The target is the Halobacterial output domain-containing protein from Halobacterium.

Target sequence: MSPDHDLDEDVPSADTKISSVDRTTFDGAAAAVSRAVATALDCDQTDLEPLQYTIDADALDRLFDGADADDLVVTFSYEEVQVRVSQRAVEVWQ

Starting nanobody, numbered sequentially along its chain like the target: QVQLVESGGGLVQPGGSLRLSCVASGFELPSYRSNWFRQAPGKEREFVAGVGRSSGLGYYADSVKGRFTVSRDDAKNTVYLQMNSLKPEDTGVYYCKRYDPEGGMFLWGQGTQVTVSS

Predicted starting complex, target first:
């Protein structure tokens, strides 16, 4: 768990989108994040540090459940890339 | 050119201890997250432990919590995994993984064998 000192210029703080997945095709946002990052890094999902050591995966799922979350975006650093989760997409930026 | 070299593996009895080292060469070890993974024959590679970028705080898979300790020595460009109370299920090849900021990618070492056998 690192201090939160990511003070890049804006949100998302990275310049280039390098992967995107349709979150609606996954059973949960955590699965979509893992797939998007593995694609972005051109690796197997088993090569990634489990997401739970970066963010509470159940909490991430709950943020998008039930209520209209059309305006909700969650941004965090994972595996040295920036991840942006919205209602319909997971994007990876670098 | 950056290389990661793991060492310290070996054959040990259950309940024994080993200390693995992962030495980075070709550049100074920056303050980035470093991870240990392992792979047993016939199984997928799995996360074991990691150490944070600046804090040096360790985090661990449930199967090793309380038994393994990860640490860094930046002066030696080295990450350590202290493995105590070893069990047969800890047997496998242990790999270190770390970020290469020059290449913008993760690097893996070649691995070191740990065998825990009665």
């Amino acid at each position: 768990m690192s201090p939160d000192h990511d003070l890049d210029e804006d949100v998302p703080s990275a310049d280039t989108k390098i992967s995107s997945v349709d979150r609606t095709t996954f059973d949960g946002a955590a699965a979509a994040v893992s797939r998007a990052v593995a694609t972005a890094l051109d690796c197997d999902q088993t090569d990634l540090e489990p997401l739970q050591y970066t963010i509470d995966a159940d909490a991430l799922d709950r943020l998008f459940d039930g209520a209209d979350a059309d305006d909700l975006v969650v941004t965090f650093s994972y595996e040295e890339v920036q991840v942006r989760v919205s209602q319909r997409a997971v994007e990876v930026w670098q | 050119q950056v290389q990661l070299v793991e060492s310290g593996g070996g054959l040990v009895q259950p309940g024994g201890s080993l200390r693995l080292s992962c030495v980075a060469s070709g550049f100074e070890l920056p303050s980035y997250r470093s991870n240990w993974f392992r792979q047993a024959p016939g199984k997928e590679r799995e996360f074991v432990a990691g150490v944070g970028r600046s804090s040096g705080l360790g985090y661990y898979a449930d199967s090793v919590k309380g038994r393994f300790t990860v640490s860094r020595d930046d002066a030696k460009n080295t990450v350590y995994l202290q493995m105590n109370s070893l069990k047969p299920e800890d047997t496998g090849v242990y790999y270190c993984k770390r970020y290469d900021p020059e290449g913008g990618m993760f690097l893996w070492g070649q691995g070191t064998q740990v065998t825990v056998s009665s």

All structures and binding outcomes here were predicted from modeled interfaces rather than measured.

The first mutant combined Y32->G and R33->N in the nanobody's CDR1, and was predicted to impair binding severely. In the starting design, Y32 had rested against target E80 while R33 formed a salt bridge with target E49. Glycine has no side chain to pack and asparagine has no charge, which may explain why the model could not place the mutant reliably.

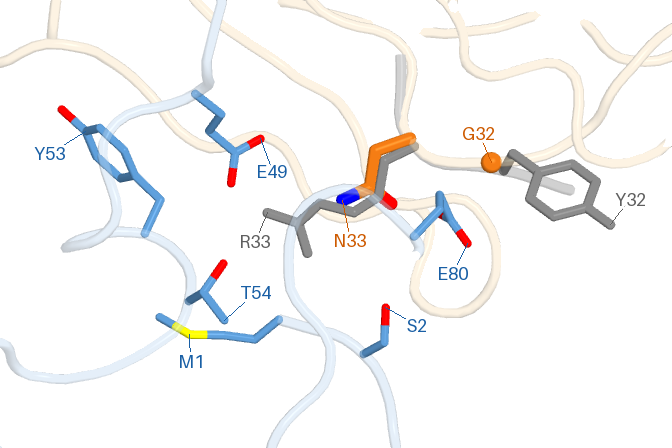
R33->N and Y32->G are overlaid on the earlier pose near target E49 and E80, with old side chains in gray, new ones in orange and target residues in blue. Here and below, any dashes link polar atoms that lie close in one sampled model; the text counts only contacts that most of the models share.

In CDR3, Y99->V with F106->G came out far behind the starting design in the prediction. Y99 had leaned on target E80, and F106 on target L41, E79 and E80. No dependable pose emerged, plausibly because removing two aromatic rings left too little surface to cover this patch.

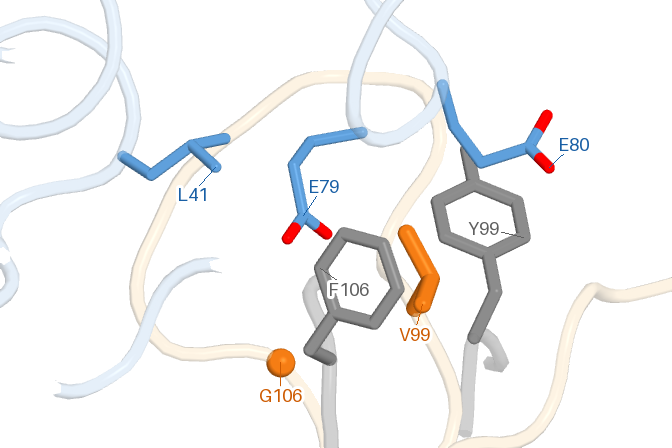
F106->G and Y99->V are overlaid on the earlier pose beside target L41, E79 and E80.

Pairing R33->K in CDR1 with S55->T in CDR2 was predicted to be strongly deleterious. Lysine kept the charge that R33 had offered target E49, and S55 had made no lasting contact, yet the binding mode became uncertain. Lysine's shorter reach might have mattered in this setting, but the two edits could not be separated.

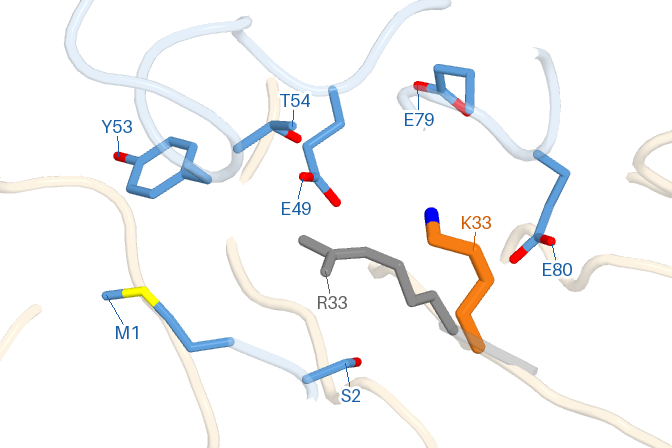
R33->K is overlaid on the earlier pose near target E49, Y53, T54 and E80.

The mutant carrying R33->H and R53->N was far inferior by the score. It replaced both the CDR1 arginine paired with target E49 and a CDR2 arginine that grazed target E80, and it gave no trustworthy pose. Losing two positive charges probably suited this acidic surface poorly.

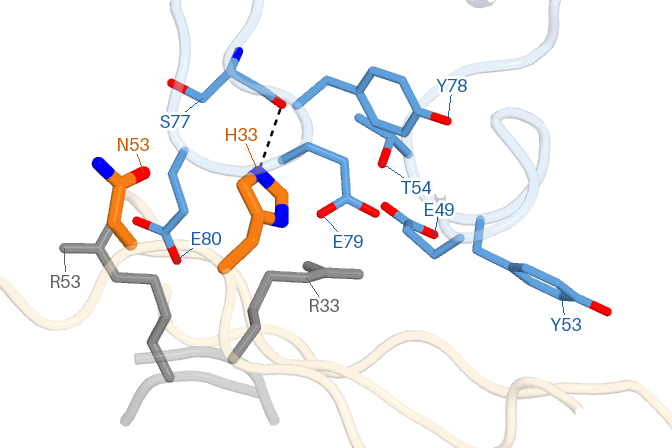
R33->H and R53->N are shown near target E49, Y53, T54 and E80.

R53->S together with Y99->F was predicted to impair binding greatly. Both binder residues had been next to target E80, the arginine only marginally. Phenylalanine kept the ring and dropped just the hydroxyl, while serine gave up a charge. With the complex too uncertain to interpret, either change could have been responsible.

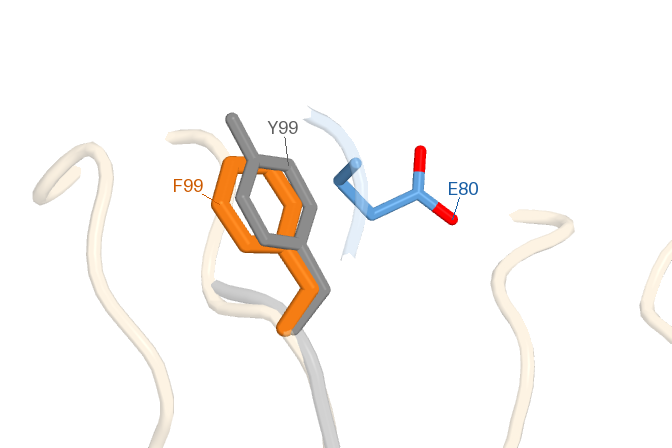
Y99->F is overlaid on the earlier pose beside target E80.

G52->R in CDR2 and G104->R in CDR3 came out ahead in the prediction, and this mutant became the current lead. G52 had no consistent contact, whereas R52 hydrogen-bonded to the backbone of target Y53. G104 had only brushed target Q94, whereas R104 packed against it. The long side chains apparently reached across gaps that glycine left open, and their charge likely complemented the acidic target, though neither was tested alone.

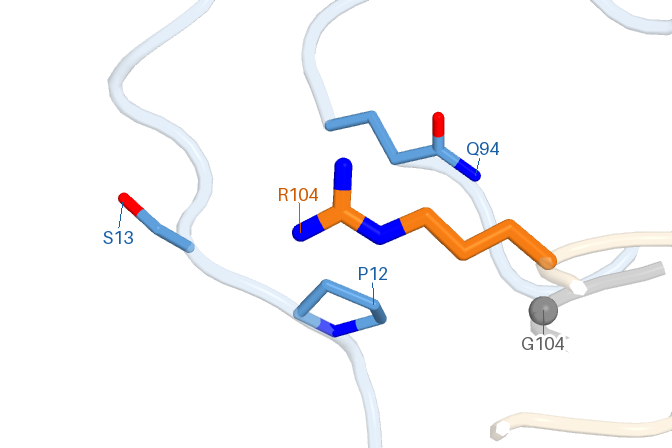
G104->R is shown with target P12, S13 and Q94.

The next mutant combined P30->S in CDR1, R53->P and S54->F in CDR2, and Y99->L in CDR3, and was inferior to the current lead by the score. Binder R53 had by now formed a salt bridge with target D8, which proline could not keep. L99 added packing on target L41 to the existing E80 contact, while binder positions 30 and 54 stayed unengaged. The lost salt bridge was a plausible cost, but four simultaneous edits left that unsettled.

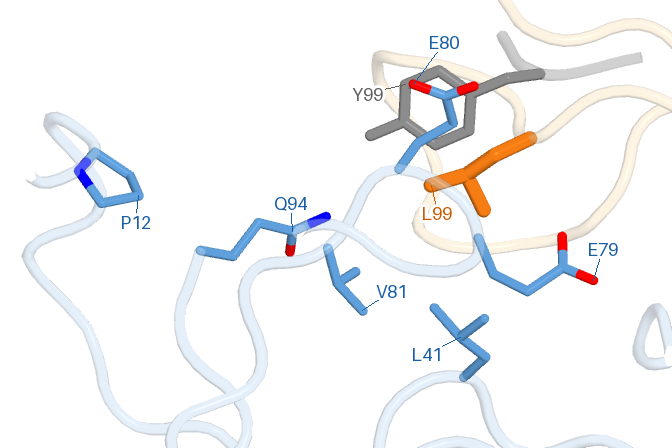
Y99->L is shown among target L41, E79, E80 and Q94.

R33->A in CDR1, joined by Y99->L, G103->L and M105->R in CDR3, was predicted to improve binding. Alanine surrendered a salt bridge with target E49 and hydrogen bonds with target T54 and E80, keeping only a faint touch on E80. Framework F37 also lost its packing on target L48. In exchange, L99 reached the hydrophobic target L41, and R105 made a salt bridge with target D42 where methionine had made no stable contact. L103 stayed unengaged.

The CDR3 gains seemed to outweigh the losses, and R33 was evidently dispensable in this background. All four edits were carried into the current lead.

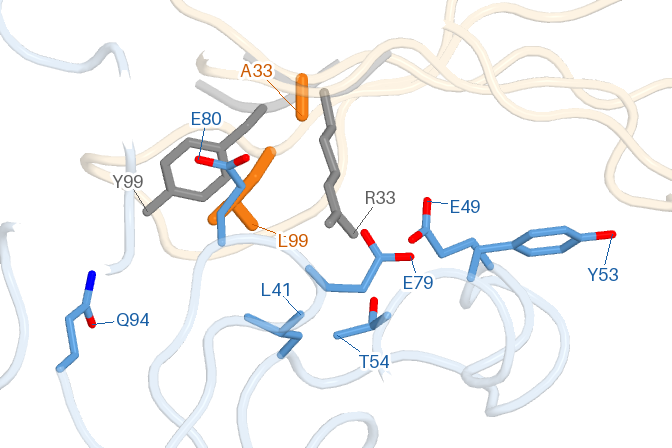
Y99->L and R33->A are shown with target L41, E49, T54 and E80.

S31->N in CDR1 with S54->L in CDR2 came out behind in the prediction. Neither binder position held a persistent contact with the target before or after, so the contacts did not explain the decline.

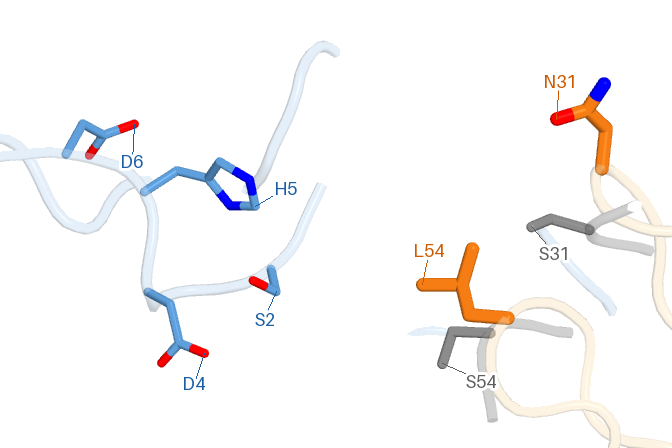
S31->N and S54->L are shown near target S2, D4, H5 and D6.

Combining S54->Y in CDR2 with P101->Q in CDR3 was predicted to be highly deleterious. Binder S54 had been unengaged, P101 had only skimmed target Q94, and the mutant could not be positioned with confidence. Extra bulk at binder position 54 or a loosened CDR3 could have contributed, but the old contacts offered little explanation.

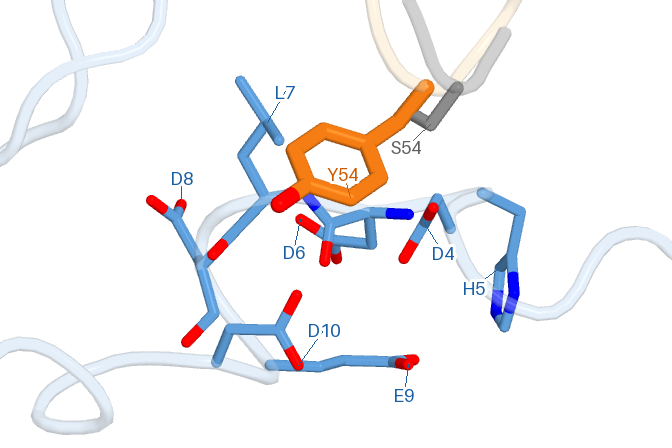
S54->Y is overlaid on the earlier pose beside the target stretch from D4 to D10.

Two CDR1 edits, A33->V and N35->V, were predicted to be neutral, leaving the current lead in place. Neither valine engaged the target, so the light touch of A33 on target E80 and the hydrogen bond from N35 to target E49 disappeared. In the framework, R45 lost its salt bridge with target D47 while F37 regained packing on target L48. Those polar contacts therefore looked replaceable, perhaps offset by the recovered packing.

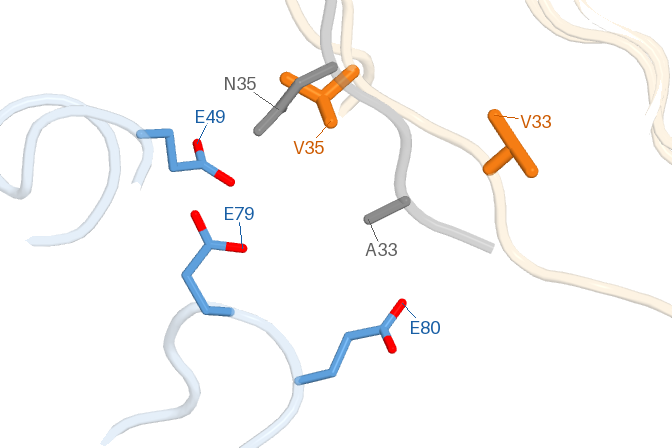
N35->V and A33->V are shown near target E49, E79 and E80.

S34->I in CDR1 plus S55->G in CDR2 was superior by the score and became the current lead. Neither position made a steady target contact in either form, so any benefit was presumably indirect. Isoleucine might have filled out the nanobody's core, or glycine might have eased the CDR2 turn.

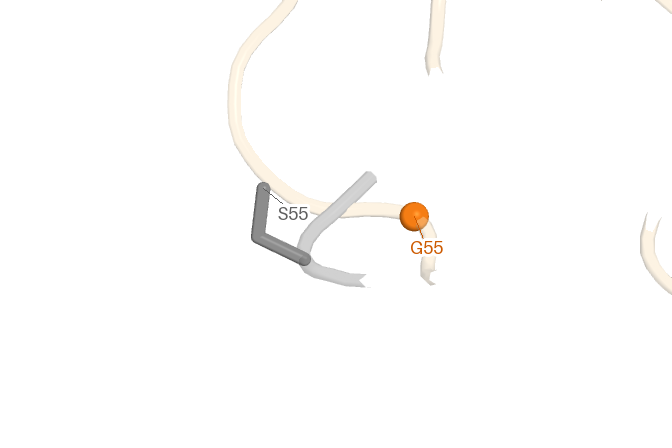
S55->G is shown with no target residue close enough to be drawn.

With L29->V in CDR1 and P101->E in CDR3, predicted binding was essentially unchanged, and the edits were not kept. Binder position 29 remained unengaged. E101 gained a backbone hydrogen bond with target Q94, which the proline was no longer contacting, but it also set a negative charge close to target E80. The bond and the repulsion may have canceled.

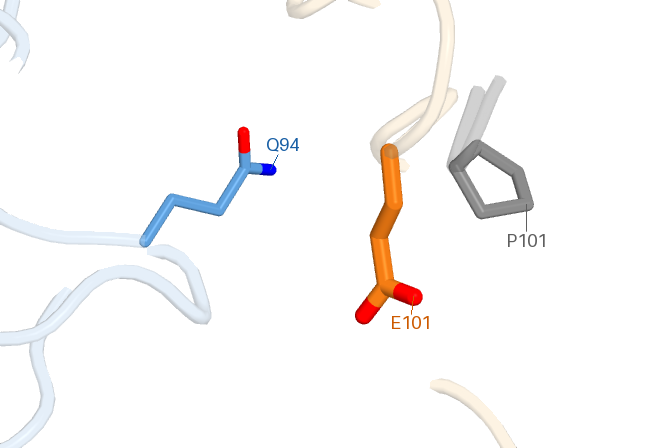
P101->E is shown next to target Q94.

R52->E in CDR2 with R105->K in CDR3 fell far behind the current lead in the prediction. E52 lost the hydrogen bond to the backbone of target Y53, as expected of a side chain that normally cannot donate one. K105 only grazed target L41 and D42, where arginine had packed on D42 and formed a salt bridge. Binder A33 also slipped off target E80. Positive charge alone did not preserve the D42 contact, suggesting that arginine's broad, flat tip mattered.

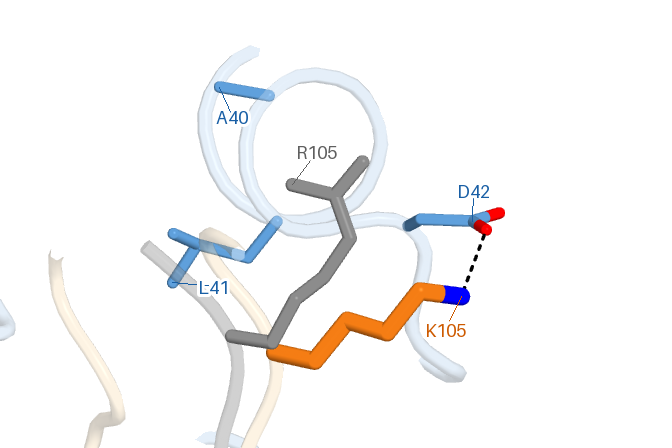
R105->K is shown with target A40, L41 and D42.

The neighboring CDR3 edits R105->Y and F106->N were predicted to impair binding sharply. R105 had been paired with target D42, and F106 had nestled among target L41, C43, D47, L48 and E79. The model found no convincing placement for the mutant. Tyrosine could not supply the charge, and small, polar asparagine was probably a poor substitute for so well surrounded a ring.

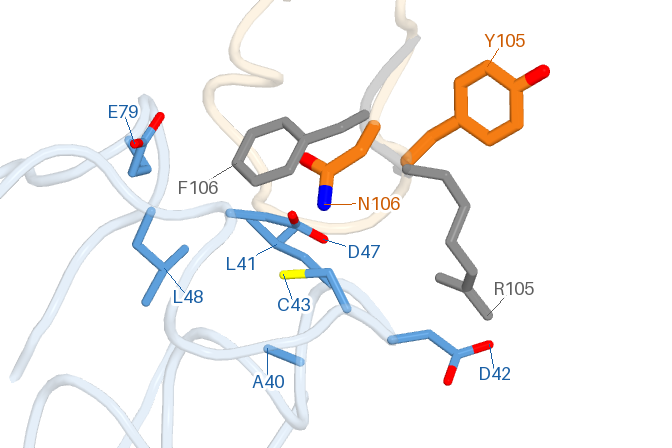
F106->N and R105->Y are overlaid on the earlier pose near target L41, D42, C43, D47, L48 and E79.

R52->L in CDR2 alongside L99->I in CDR3 was markedly inferior by the score, and its pose was unresolved. Leucine's side chain could not reproduce the hydrogen bond from R52 to the backbone of target Y53. Isoleucine kept the hydrophobicity of L99, but it branches closer to the backbone and may have fitted less well against target L41.

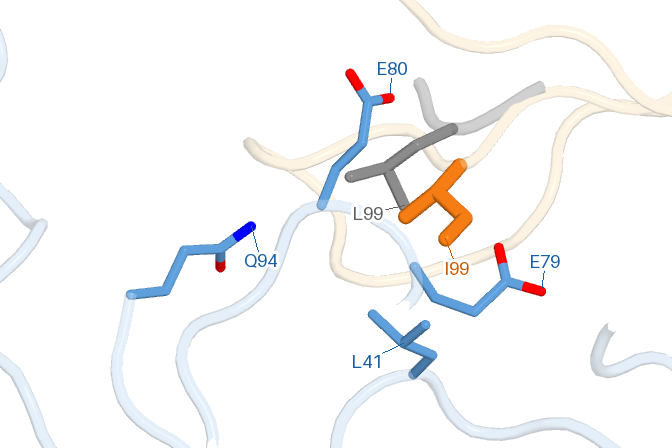
L99->I is overlaid on the earlier pose beside target L41, E79, E80 and Q94.

A33->E in CDR1 and R105->P in CDR3 were together predicted to be very deleterious. A33 had packed on target E80, and R105 had held the salt bridge with target D42. No reliable pose was obtained. Glutamate would bring negative charge toward target E49 and E80, while proline would remove the partner for D42 and constrain the loop, so both were plausible causes.

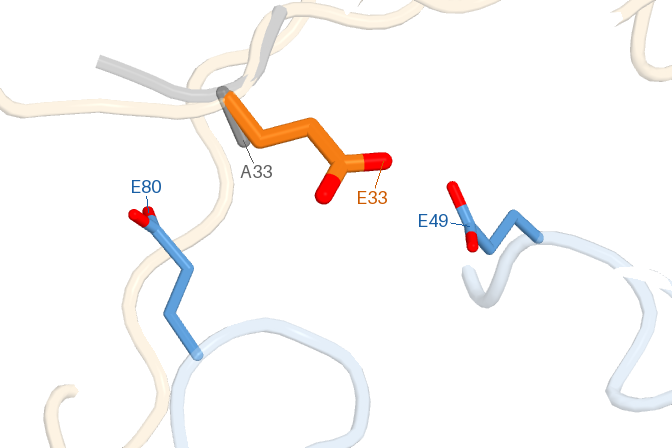
A33->E is overlaid on the earlier pose near target E49 and E80.

The best design overall carried R33->A, S34->I, G52->R, S55->G, Y99->L, G103->L, G104->R and M105->R. It came out far ahead of the starting nanobody in the prediction, with moderate confidence in its modeled interface.

Final sequence: QVQLVESGGGLVQPGGSLRLSCVASGFELPSYAINWFRQAPGKEREFVAGVRRSGGLGYYADSVKGRFTVSRDDAKNTVYLQMNSLKPEDTGVYYCKRLDPELRRFLWGQGTQVTVSS

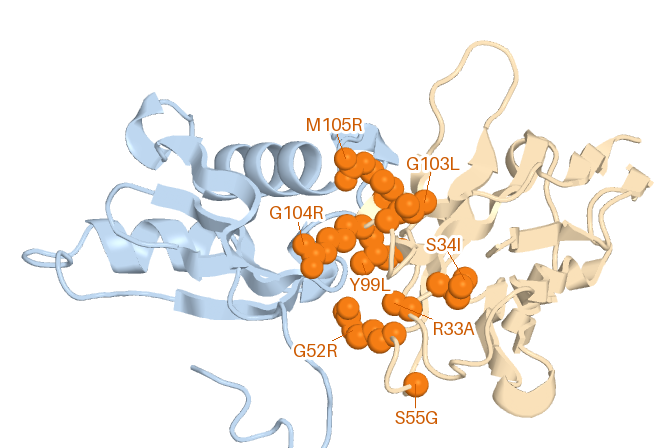
The whole final complex is shown with the target in pale blue, the binder in pale orange and the side chains that differ from the start as orange spheres.

Against this acidic target, the predictions favored arginines placed within reach of specific partners. Binder R52 bonded to the backbone of target Y53, R104 packed on and hydrogen-bonded to target Q94, and R105 paired with target D42. Binder R53 ended up in a salt bridge with target E80, and K97 engaged target E79 and the backbone of target D47.

They also favored hydrophobic cover around target L41, supplied by leucine at binder position 99 and phenylalanine at 106. The rest of the interface stayed as it began. Binder F37, R45 and W108 met target D47, binder F47 lay over target E49, P50 and Y53, binder N35 and Y59 hydrogen-bonded to target E49, and binder Y60 made a backbone hydrogen bond with target Y53. Once the new arginines were present, a small alanine sufficed at binder position 33, and the N35 bond appeared optional.

The predictions disfavored mutants that replaced binder R52, R53 or R105, shrank F106, or put a bulky residue at binder position 54. Acidic side chains facing target E49 or E80 brought no predicted gain. Because every mutant carried several edits, these preferences are better supported as combinations than as rules for single positions.